The target is the BRCT domain of human microcephalin: MAAPILKDVVAYVEVWSSNGTENYSKTFTTQLVDMGAKVSKTFNKQVTHVIFKDGYQSTWDKAQKRGVKLVSVLWVEKCRTAGAHIDESLFPA

The starting antibody Fv, numbered sequentially along each chain: VH: EVQLVQSGAEVKKPGESLKISCKGSGYSFAKYYIGWVRQMPGKGLEWMGIIDPHESDTRYSPSFQGQVTISADKSITTAYLQWSSLKASDTAMYYCARTKPSYGFNVFDLWGQGTLVTVSS VL: DIVMTQTPLSSPVTLGQPASISCRSSQSLLHSYGKNALSWLQQRPGQPPRLLIYEASNRASGVPDRFSGSGAGTDFTLKISRVEAEDVGVYYCMQSLQEPLTFGGGTKVEIK

Predicted starting complex, target first:
Amino acid sequence: MAAPILKDVVAYVEVWSSNGTENYSKTFTTQLVDMGAKVSKTFNKQVTHVIFKDGYQSTWDKAQKRGVKLVSVLWVEKCRTAGAHIDESLFPA
Amino acid sequence: EVQLVQSGAEVKKPGESLKISCKGSGYSFAKYYIGWVRQMPGKGLEWMGIIDPHESDTRYSPSFQGQVTISADKSITTAYLQWSSLKASDTAMYYCARTKPSYGFNVFDLWGQGTLVTVSS
Amino acid sequence: DIVMTQTPLSSPVTLGQPASISCRSSQSLLHSYGKNALSWLQQRPGQPPRLLIYEASNRASGVPDRFSGSGAGTDFTLKISRVEAEDVGVYYCMQSLQEPLTFGGGTKVEIK
Repeated sequence: MAAPILKDVVAYVEVWSSNGTENYSKTFTTQLVDMGAKVSKTFNKQVTHVIFKDGYQSTWDKAQKRGVKLVSVLWVEKCRTAGAHIDESLFPA
Repeated sequence: EVQLVQSGAEVKKPGESLKISCKGSGYSFAKYYIGWVRQMPGKGLEWMGIIDPHESDTRYSPSFQGQVTISADKSITTAYLQWSSLKASDTAMYYCARTKPSYGFNVFDLWGQGTLVTVSS
Repeated sequence: DIVMTQTPLSSPVTLGQPASISCRSSQSLLHSYGKNALSWLQQRPGQPPRLLIYEASNRASGVPDRFSGSGAGTDFTLKISRVEAEDVGVYYCMQSLQEPLTFGGGTKVEIK
């Protein structure tokens, strides 16, 4: 029974391959949920974190304006391997 | 393969309308903003405005607000710059440029080849 | 509007010698994320602009390491360590901290 280390997280995931052909959002959604996060299909008012790699410029701009945490995929991996909620500022998008 | 290709040079008379195009290929067009830059003969660069093709959000430099219309059709990966009534002072080279997905900056990492517009009697 | 001032207006250089171009902004370009929103562009004769440097000091992909950018806040420098024939052209700084995006007036590099 794993502790829900991300229980206070509401994530929106926009992770693409560099060439834009593959969307990796489902993989990271599964990992985030396994750590206790909620994952929103839309970038709504409830979102606290955006997981971002090669996504839309408008998503990045909106997250910045709203003060939503913009984190790289490495943040998700570090949370998973550490079993702890890692400081978002260490792994910015 | 990743490129912006602009429509060809134009020779027009004052008062005529014009719509020039900028087609992106080899990348996910709607993910990036497209900016338009004017270069008058022998002069420097001037930012005209920018469009988000995904949300159809357009912003203009105050110097160009009301002078031109910027638009995009993401279904054919094309951005446009248009005038309803050209003036001789619109004679210039016009470039489109793509923003890089970046951390709050408009970094123009890809440029079109330019479209020369000549407006004369 | 942020005013960008470049010096010199013209920089004739001997092949193989260094060139240095200055860009000064009317206000700090340092973003709250700790990055300077300053780019350098090269425009070779008859060609469109090309990105050389972003965030003041990062070389864009495919840009030779003889090009380097430095500076912070309001004062920035582009250096070419050894000028080559293909470096002839006009160089512009550009700020992207706030709209309207603005450019310096340009510096023409030419071989004497």

All structures and binding effects here come from computation, not measurement.

## Trial 1

Heavy-chain Tyr33 lies against target Gln57, Ser58 and Asp61 and hydrogen-bonds to Asp61. In the same chain, Tyr103 and Gly104 graze the target, and Tyr32 makes no lasting contact. What does heavy-chain Y32F/Y33W/Y103G/G104S do?

Result: Predicted binding is greatly reduced, so the starting design remains the parent. The variant cannot be placed reliably on the target. Losing the Tyr33 hydroxyl is a plausible cause, though it is not tested alone.

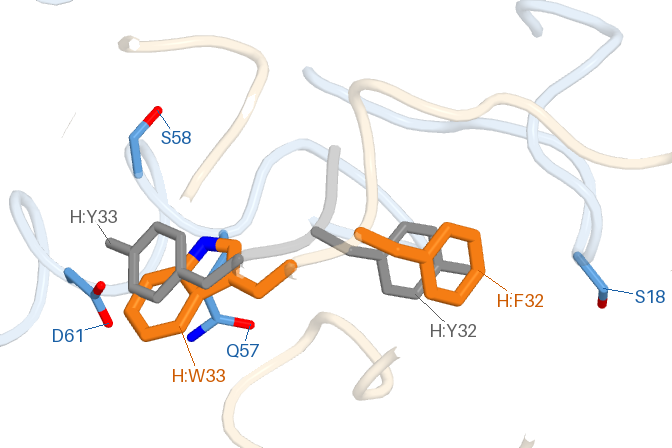
Heavy-chain Y33W/Y32F near target Ser18, Gln57, Ser58 and Asp61, with old side chains gray, new ones orange and target residues blue. Here and below, any dashes link polar atoms that lie close in one sampled model; the discussion ignores those that don't recur across predictions.

## Trial 2

Heavy-chain Ser102 brushes target Gln57, while heavy-chain Tyr32 and light-chain Ala60 have no stable partner. How does heavy-chain Y32K/S102T with light-chain A60F fare?

Result: Predicted binding is greatly improved, and this becomes the parent. The heavy-chain Thr102 and Gly104 backbones hydrogen-bond to target Trp60 and Gln64 respectively, and Lys32 grazes target Gln57. Light-chain His31 and Tyr33 engage target Gln64 and Val68, although the new Phe60 makes no lasting contact. The loops may sit better against the target helix, but no single mutation can be credited.

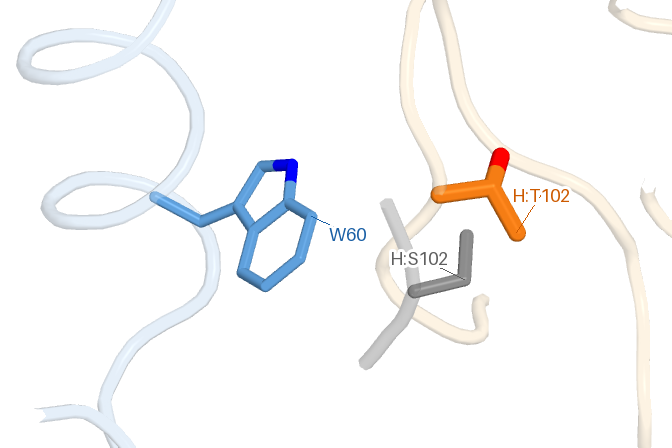
Heavy-chain S102T beside target Trp60.

## Trial 3

Heavy-chain Tyr103 now rests on target Trp60, and light-chain Ser32 and Asn36 make no regular contact. What follows from heavy-chain Y103W with light-chain S32I/N36Q?

Result: The parent stays, with predicted binding essentially unchanged. Trp103 spreads across target Trp60, Gln64, Leu70 and Pro92 and hydrogen-bonds to the Ala93 backbone. Other contacts around target Gln64 and Val68 are lost or exchanged, perhaps offsetting the wider packing.

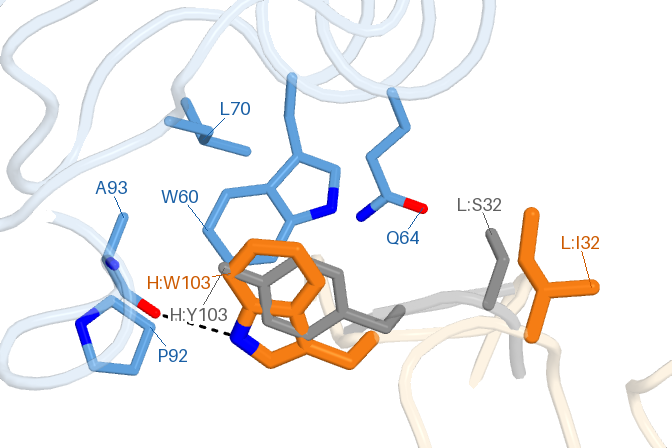
Heavy-chain Y103W and light-chain S32I with target Trp60, Gln64, Leu70, Pro92 and Ala93.

## Trial 4

In the heavy chain, Ala30 skims target Tyr56, Lys32 and Lys100 skim target Gln57, and the Thr102 backbone bonds to target Trp60. What is the effect of heavy-chain A30P/K32N/K100N/T102S?

Result: Predicted binding is reduced, and the mutations are dropped. Ser102 lacks the bond and heavy-chain Tyr103 leaves target Trp60, though other rings move in. Removing two lysines may also weaken attraction to target Asp54 and Asp61.

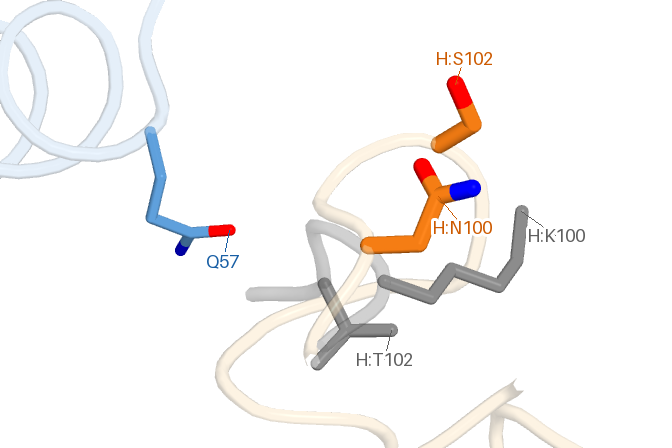
Heavy-chain T102S/K100N near target Gln57, with the parent laid onto the new pose.

## Trial 5

Heavy-chain Ser28 lightly touches target Asn19 and Gly20, heavy-chain Tyr103 rests on target Trp60, and heavy-chain Phe105 has no lasting partner. How does heavy-chain S28N/Y103W/F105G compare?

Result: Improved predicted binding makes this the new parent. Trp103 again covers target Trp60, Gln64, Leu70 and Pro92 and bonds to the Ala93 backbone. Heavy-chain Lys31 and Glu55 gain hydrogen bonds to target Asp54 and Ser58. Since Y103W brings no net gain in trial 3, its companions probably matter, and a flexible Gly105 may help the loop settle.

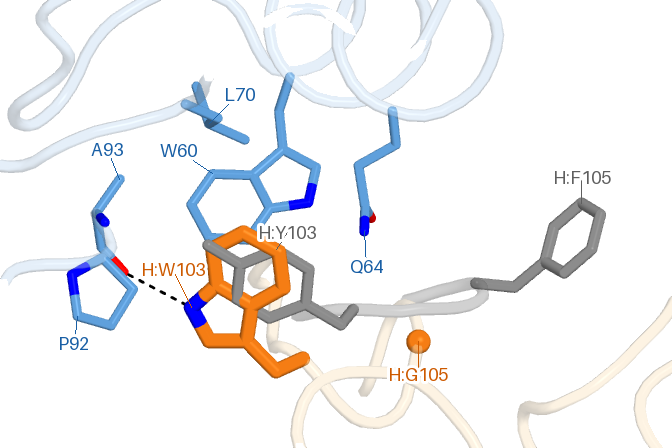
Heavy-chain Y103W/F105G with target Trp60, Gln64, Leu70, Pro92 and Ala93.

## Trial 6

What happens with heavy-chain K32R/V107L and light-chain N58A/L101P? Of the four old residues, only Lys32 regularly reaches the target, just brushing its Gln57.

Result: Predicted binding is improved, and all four mutations carry forward. Arg32 still only brushes target Gln57, and the other three gain no contact. Heavy-chain Tyr33 adds a bond to the target Ser58 backbone, while light-chain Tyr33 replaces heavy-chain Trp103 against target Gln64. The benefit seems indirect, possibly through loop shape.

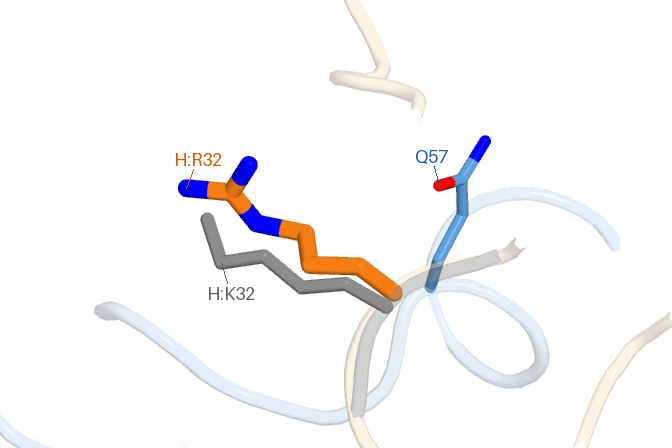
Heavy-chain K32R beside target Gln57.

## Trial 7

Heavy-chain Lys31 lies against target Trp16, Gly55 and Tyr56 and bonds to Asp54 and Gln57. Heavy-chain Tyr33 holds target Gln57, Ser58 and Asp61, while heavy-chain Arg32 and Asp52 make glancing contacts. What does heavy-chain K31S/R32Q/Y33H/D52H do?

Result: Predicted binding is sharply reduced, and the parent is kept. No dependable bound arrangement emerges. Shorter side chains at 31 and 33 probably give up too much packing, and trial 1 also ends this way with Tyr33 replaced.

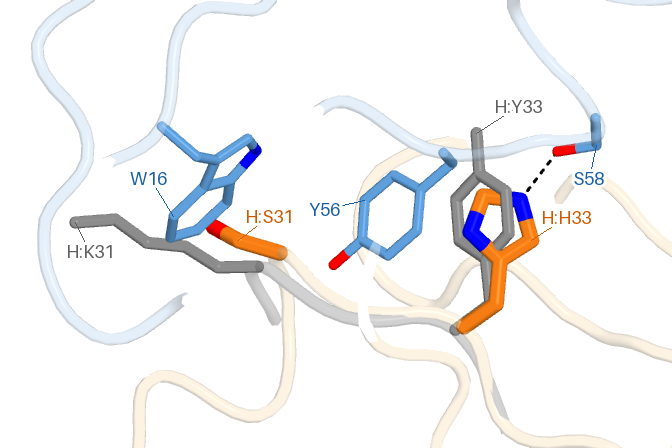
Heavy-chain K31S/Y33H near target Trp16, Tyr56 and Ser58, with the parent laid onto the new pose.

## Trial 8

Heavy-chain His54 leans on target Tyr56, and heavy-chain Thr99 hydrogen-bonds to target Gln57. In the same chain, Asp52 grazes target Ser58 and Tyr27 has no stable partner. How does heavy-chain Y27T/D52T/H54D/T99H fare?

Result: The variant is discarded, its predicted binding greatly reduced. Thr27 gains a bond to target Asn19, but position 54 loses its packing and position 99 its hydrogen bond. The salt bridge from heavy-chain Glu55 to target Lys62 also breaks. Gains at the edge apparently cannot repay these losses.

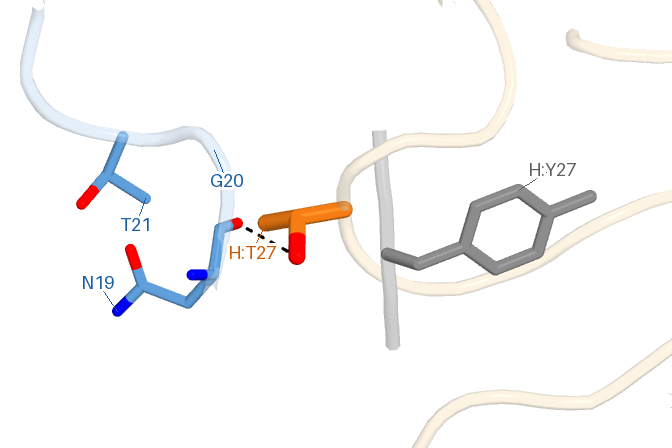
Heavy-chain Y27T with target Asn19, Gly20 and Thr21.

## Trial 9

Target Tyr56 is skimmed by heavy-chain Ala30 and met more fully by His54, while target Gln57 bonds to heavy-chain Thr99. What comes of heavy-chain A30Y/H54F/T99S?

Result: Predicted binding is greatly reduced, so the parent stands. Phe54 keeps the packing on target Tyr56, and Tyr30 only skims it. Target Gln57, however, loses both its bond from position 99 and its packing with heavy-chain Pro101. Serine retains a hydroxyl, so threonine's methyl group may be what orients it, although either new ring could also be responsible.

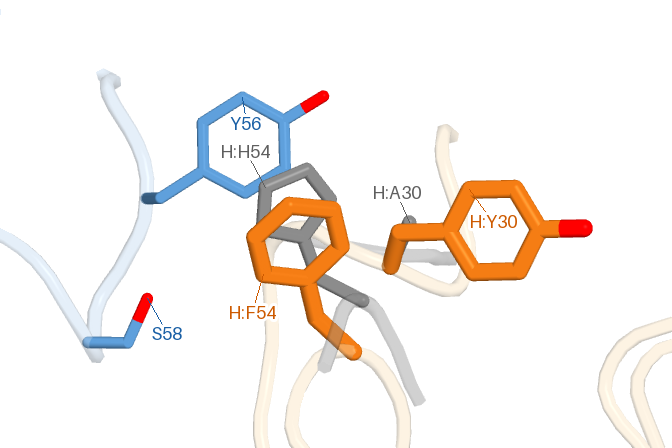
Heavy-chain H54F/A30Y with target Tyr56 and Ser58.

## Trial 10

Heavy-chain Lys31 lies across target Trp16, Gly55 and Tyr56. Heavy-chain Lys100 just reaches target Gln57, and Thr102 just reaches target Trp60 and Gln64. What is the effect of heavy-chain K31W/K100T/T102I?

Result: With predicted binding reduced, nothing carries forward. Trp31 adds packing on target Gly20 and Asp54 but lacks the bond to the Asp54 backbone. That loss, or the removal of two positive charges, may outweigh the extra surface.

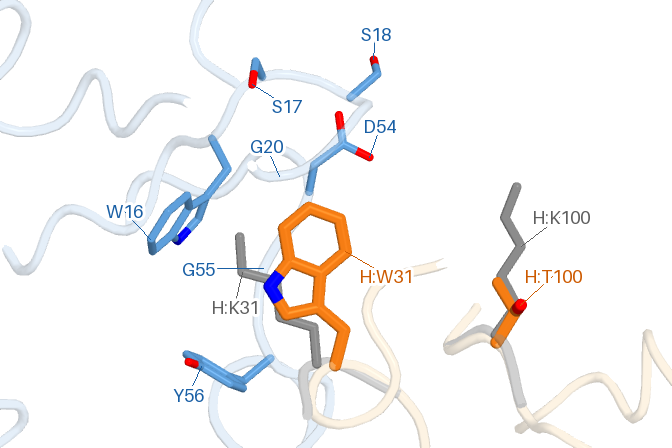
Heavy-chain K31W/K100T with target Trp16, Gly20, Asp54, Gly55 and Tyr56.

## Trial 11

Heavy-chain Trp103 covers target Trp60, Leu70 and Pro92 and bonds to Ala93. Heavy-chain Asn28 and Arg32 graze target Gly20 and Gln57 respectively. How does heavy-chain N28S/R32Y/W103Y compare?

Result: Predicted binding is reduced, and the parent is retained. Tyr103 keeps the packing and bonds to the target Leu70 and Ala93 backbones, and Tyr32 bonds to target Asp54. Yet heavy-chain Lys31 and Tyr33 lose their bonds to target Asp54 and Ser58, suggesting that a ring at 32 unsettles its neighbors.

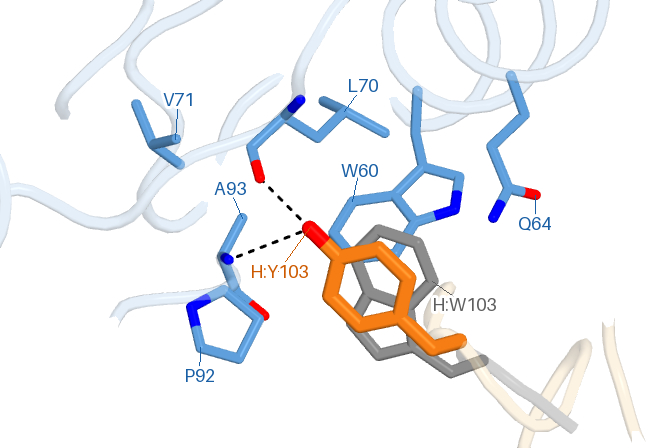
Heavy-chain W103Y with target Trp60, Leu70, Pro92 and Ala93.

## Trial 12

Heavy-chain Lys31 contacts target Trp16 and Asp54 through Gln57, heavy-chain His54 meets target Tyr56, and heavy-chain Tyr27 has no regular partner. What does heavy-chain Y27N/K31Y/H54R do?

Result: Predicted binding is about unchanged, and the parent stays. Tyr31 preserves the packing and the backbone bond to target Gln57, though not the bond to Asp54. Arg54 still meets target Tyr56 and adds a bond to Ser58. Both positions seem to accept other side chains large enough to cover these aromatic residues.

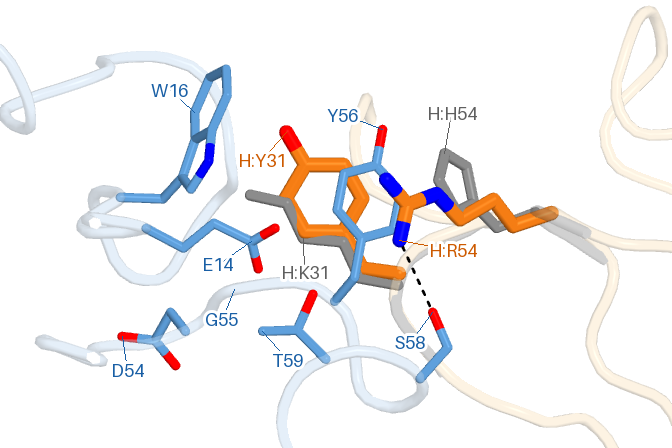
Heavy-chain K31Y/H54R with target Trp16, Asp54, Gly55, Tyr56 and Ser58.

## Trial 13

Heavy-chain Asn28 and Arg32 touch the target lightly, Trp103 covers the patch around target Leu70, and light-chain Phe60 makes no lasting contact. What follows from heavy-chain N28S/R32K/W103Y with light-chain F60A?

Result: These reversions leave predicted binding reduced and are not kept. Tyr103 holds the patch, but heavy-chain Lys31 and Tyr33 lose the same bonds as in trial 11. Both trials remove Arg32, which may support those neighbors, though an indirect role for light-chain Phe60 is also possible.

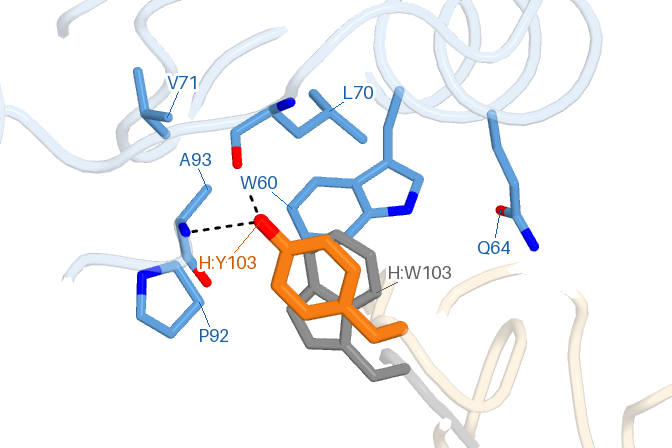
Heavy-chain W103Y among target Trp60, Gln64, Leu70, Pro92 and Ala93.

## Trial 14

In the heavy chain, Lys31 and Trp103 rest on the patches around target Trp16 and Trp60, while Thr99 bonds to target Gln57 and Lys100 grazes it. How does heavy-chain K31W/T99L/K100Q/W103F fare?

Result: Predicted binding is reduced, leaving the parent in place. Trp31 packs broadly and this time keeps the bond to target Asp54. Leu99 and Phe103 have no polar side-chain groups, and their lost bonds to target Gln57 and Ala93 probably contribute.

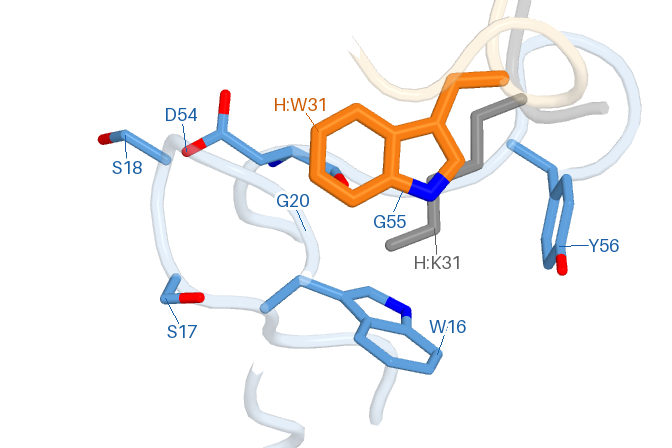
Heavy-chain K31W with target Trp16, Gly20, Asp54, Gly55 and Tyr56.

## Trial 15

Heavy-chain Pro101 sits against target Gln57 and Trp60. Next along the loop, Thr102 brushes target Trp60 and Gln64, and Trp103 covers target Trp60, Leu70 and Pro92. What comes of heavy-chain P101W/T102S/W103Y?

Result: The parent stays, because predicted binding is reduced. Trp101 extends to target Phe52 and Asp54, and Ser102 and Tyr103 add hydrogen bonds, so the contacts do not explain the decline. Losing proline's rigidity may make the loop costlier to order.

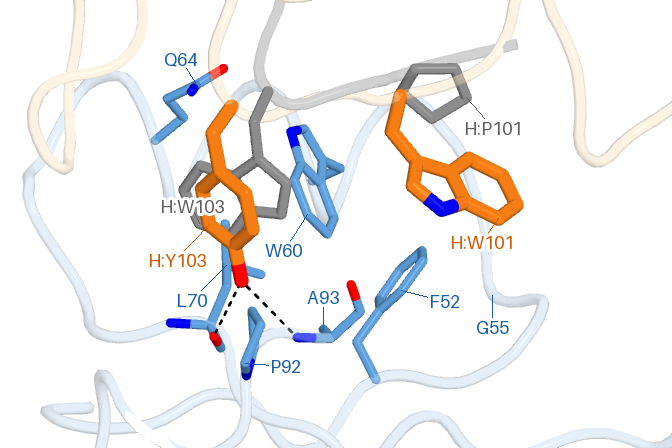
Heavy-chain W103Y/P101W with target Phe52, Trp60, Gln64, Leu70 and Pro92.

## Trial 16

Heavy-chain Asn28 and Thr102 make glancing contacts, Leu107 has no stable partner, and Trp103 covers target Trp60, Leu70 and Pro92. What is the effect of heavy-chain N28S/T102S/W103Y/L107V?

Result: Predicted binding is effectively unchanged, and the parent is kept. Tyr103 retains the packing and bonds to target Gln64, Leu70 and Ala93, while the Ser102 backbone bonds to target Trp60. Tyrosine thus seems adequate at 103. This shifts suspicion to R32Y in trial 11, R32K or light-chain F60A in trial 13, and P101W in trial 15.

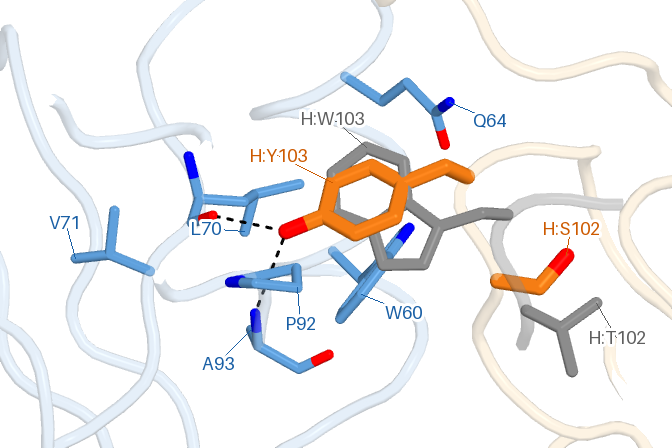
Heavy-chain W103Y/T102S with target Trp60, Gln64, Leu70, Pro92 and Ala93.

## The resulting design

The best design comes from trial 6, with predicted binding greatly improved over the start. It carries heavy-chain S28N/Y32R/S102T/Y103W/F105G/V107L and light-chain N58A/A60F/L101P.

Its sequence: VH: EVQLVQSGAEVKKPGESLKISCKGSGYNFAKRYIGWVRQMPGKGLEWMGIIDPHESDTRYSPSFQGQVTISADKSITTAYLQWSSLKASDTAMYYCARTKPTWGGNLFDLWGQGTLVTVSS VL: DIVMTQTPLSSPVTLGQPASISCRSSQSLLHSYGKNALSWLQQRPGQPPRLLIYEASARFSGVPDRFSGSGAGTDFTLKISRVEAEDVGVYYCMQSLQEPPTFGGGTKVEIK

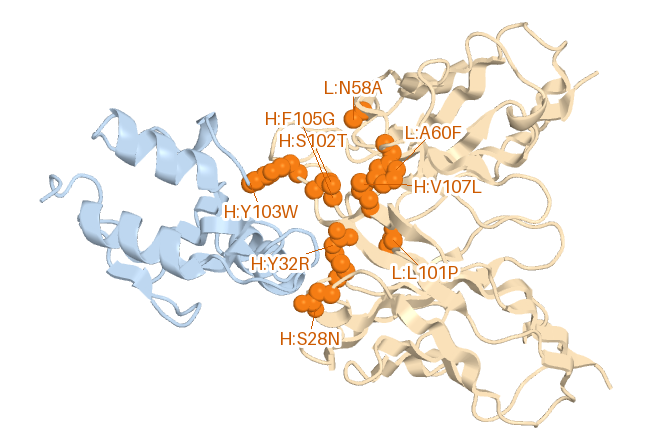
The whole final complex, with the target pale blue, the binder pale orange and side chains that differ from the start as orange spheres.

## What this target wants

The predictions favor a heavy chain that surrounds target Gln57, with Tyr33 and Pro101 packing against it and Thr99 and Asn106 hydrogen-bonding to it. Heavy-chain Tyr33 also bonds to target Ser58 and Asp61, heavy-chain Glu55 pairs with target Lys62, and light-chain Tyr33 rests on target Gln64.

On either side, they favor large side chains that can both pack and hydrogen-bond. Lysine or tyrosine at heavy-chain 31 covers target Trp16 and Tyr56, helped by histidine or arginine at heavy-chain 54. Tryptophan or tyrosine at heavy-chain 103 covers target Trp60, Leu70 and Pro92 and reaches the Ala93 backbone. Heavy-chain Arg32 and Gly105 accompany predicted gains despite little or no contact, perhaps by shaping the loops.

The predictions disfavor every variant that replaces heavy-chain Tyr33, Thr99, Lys100 or Pro101, or puts tryptophan at 31, although none of these mutations is tested alone. They also argue against adding bulk or peripheral contacts at the expense of the central hydrogen bonds.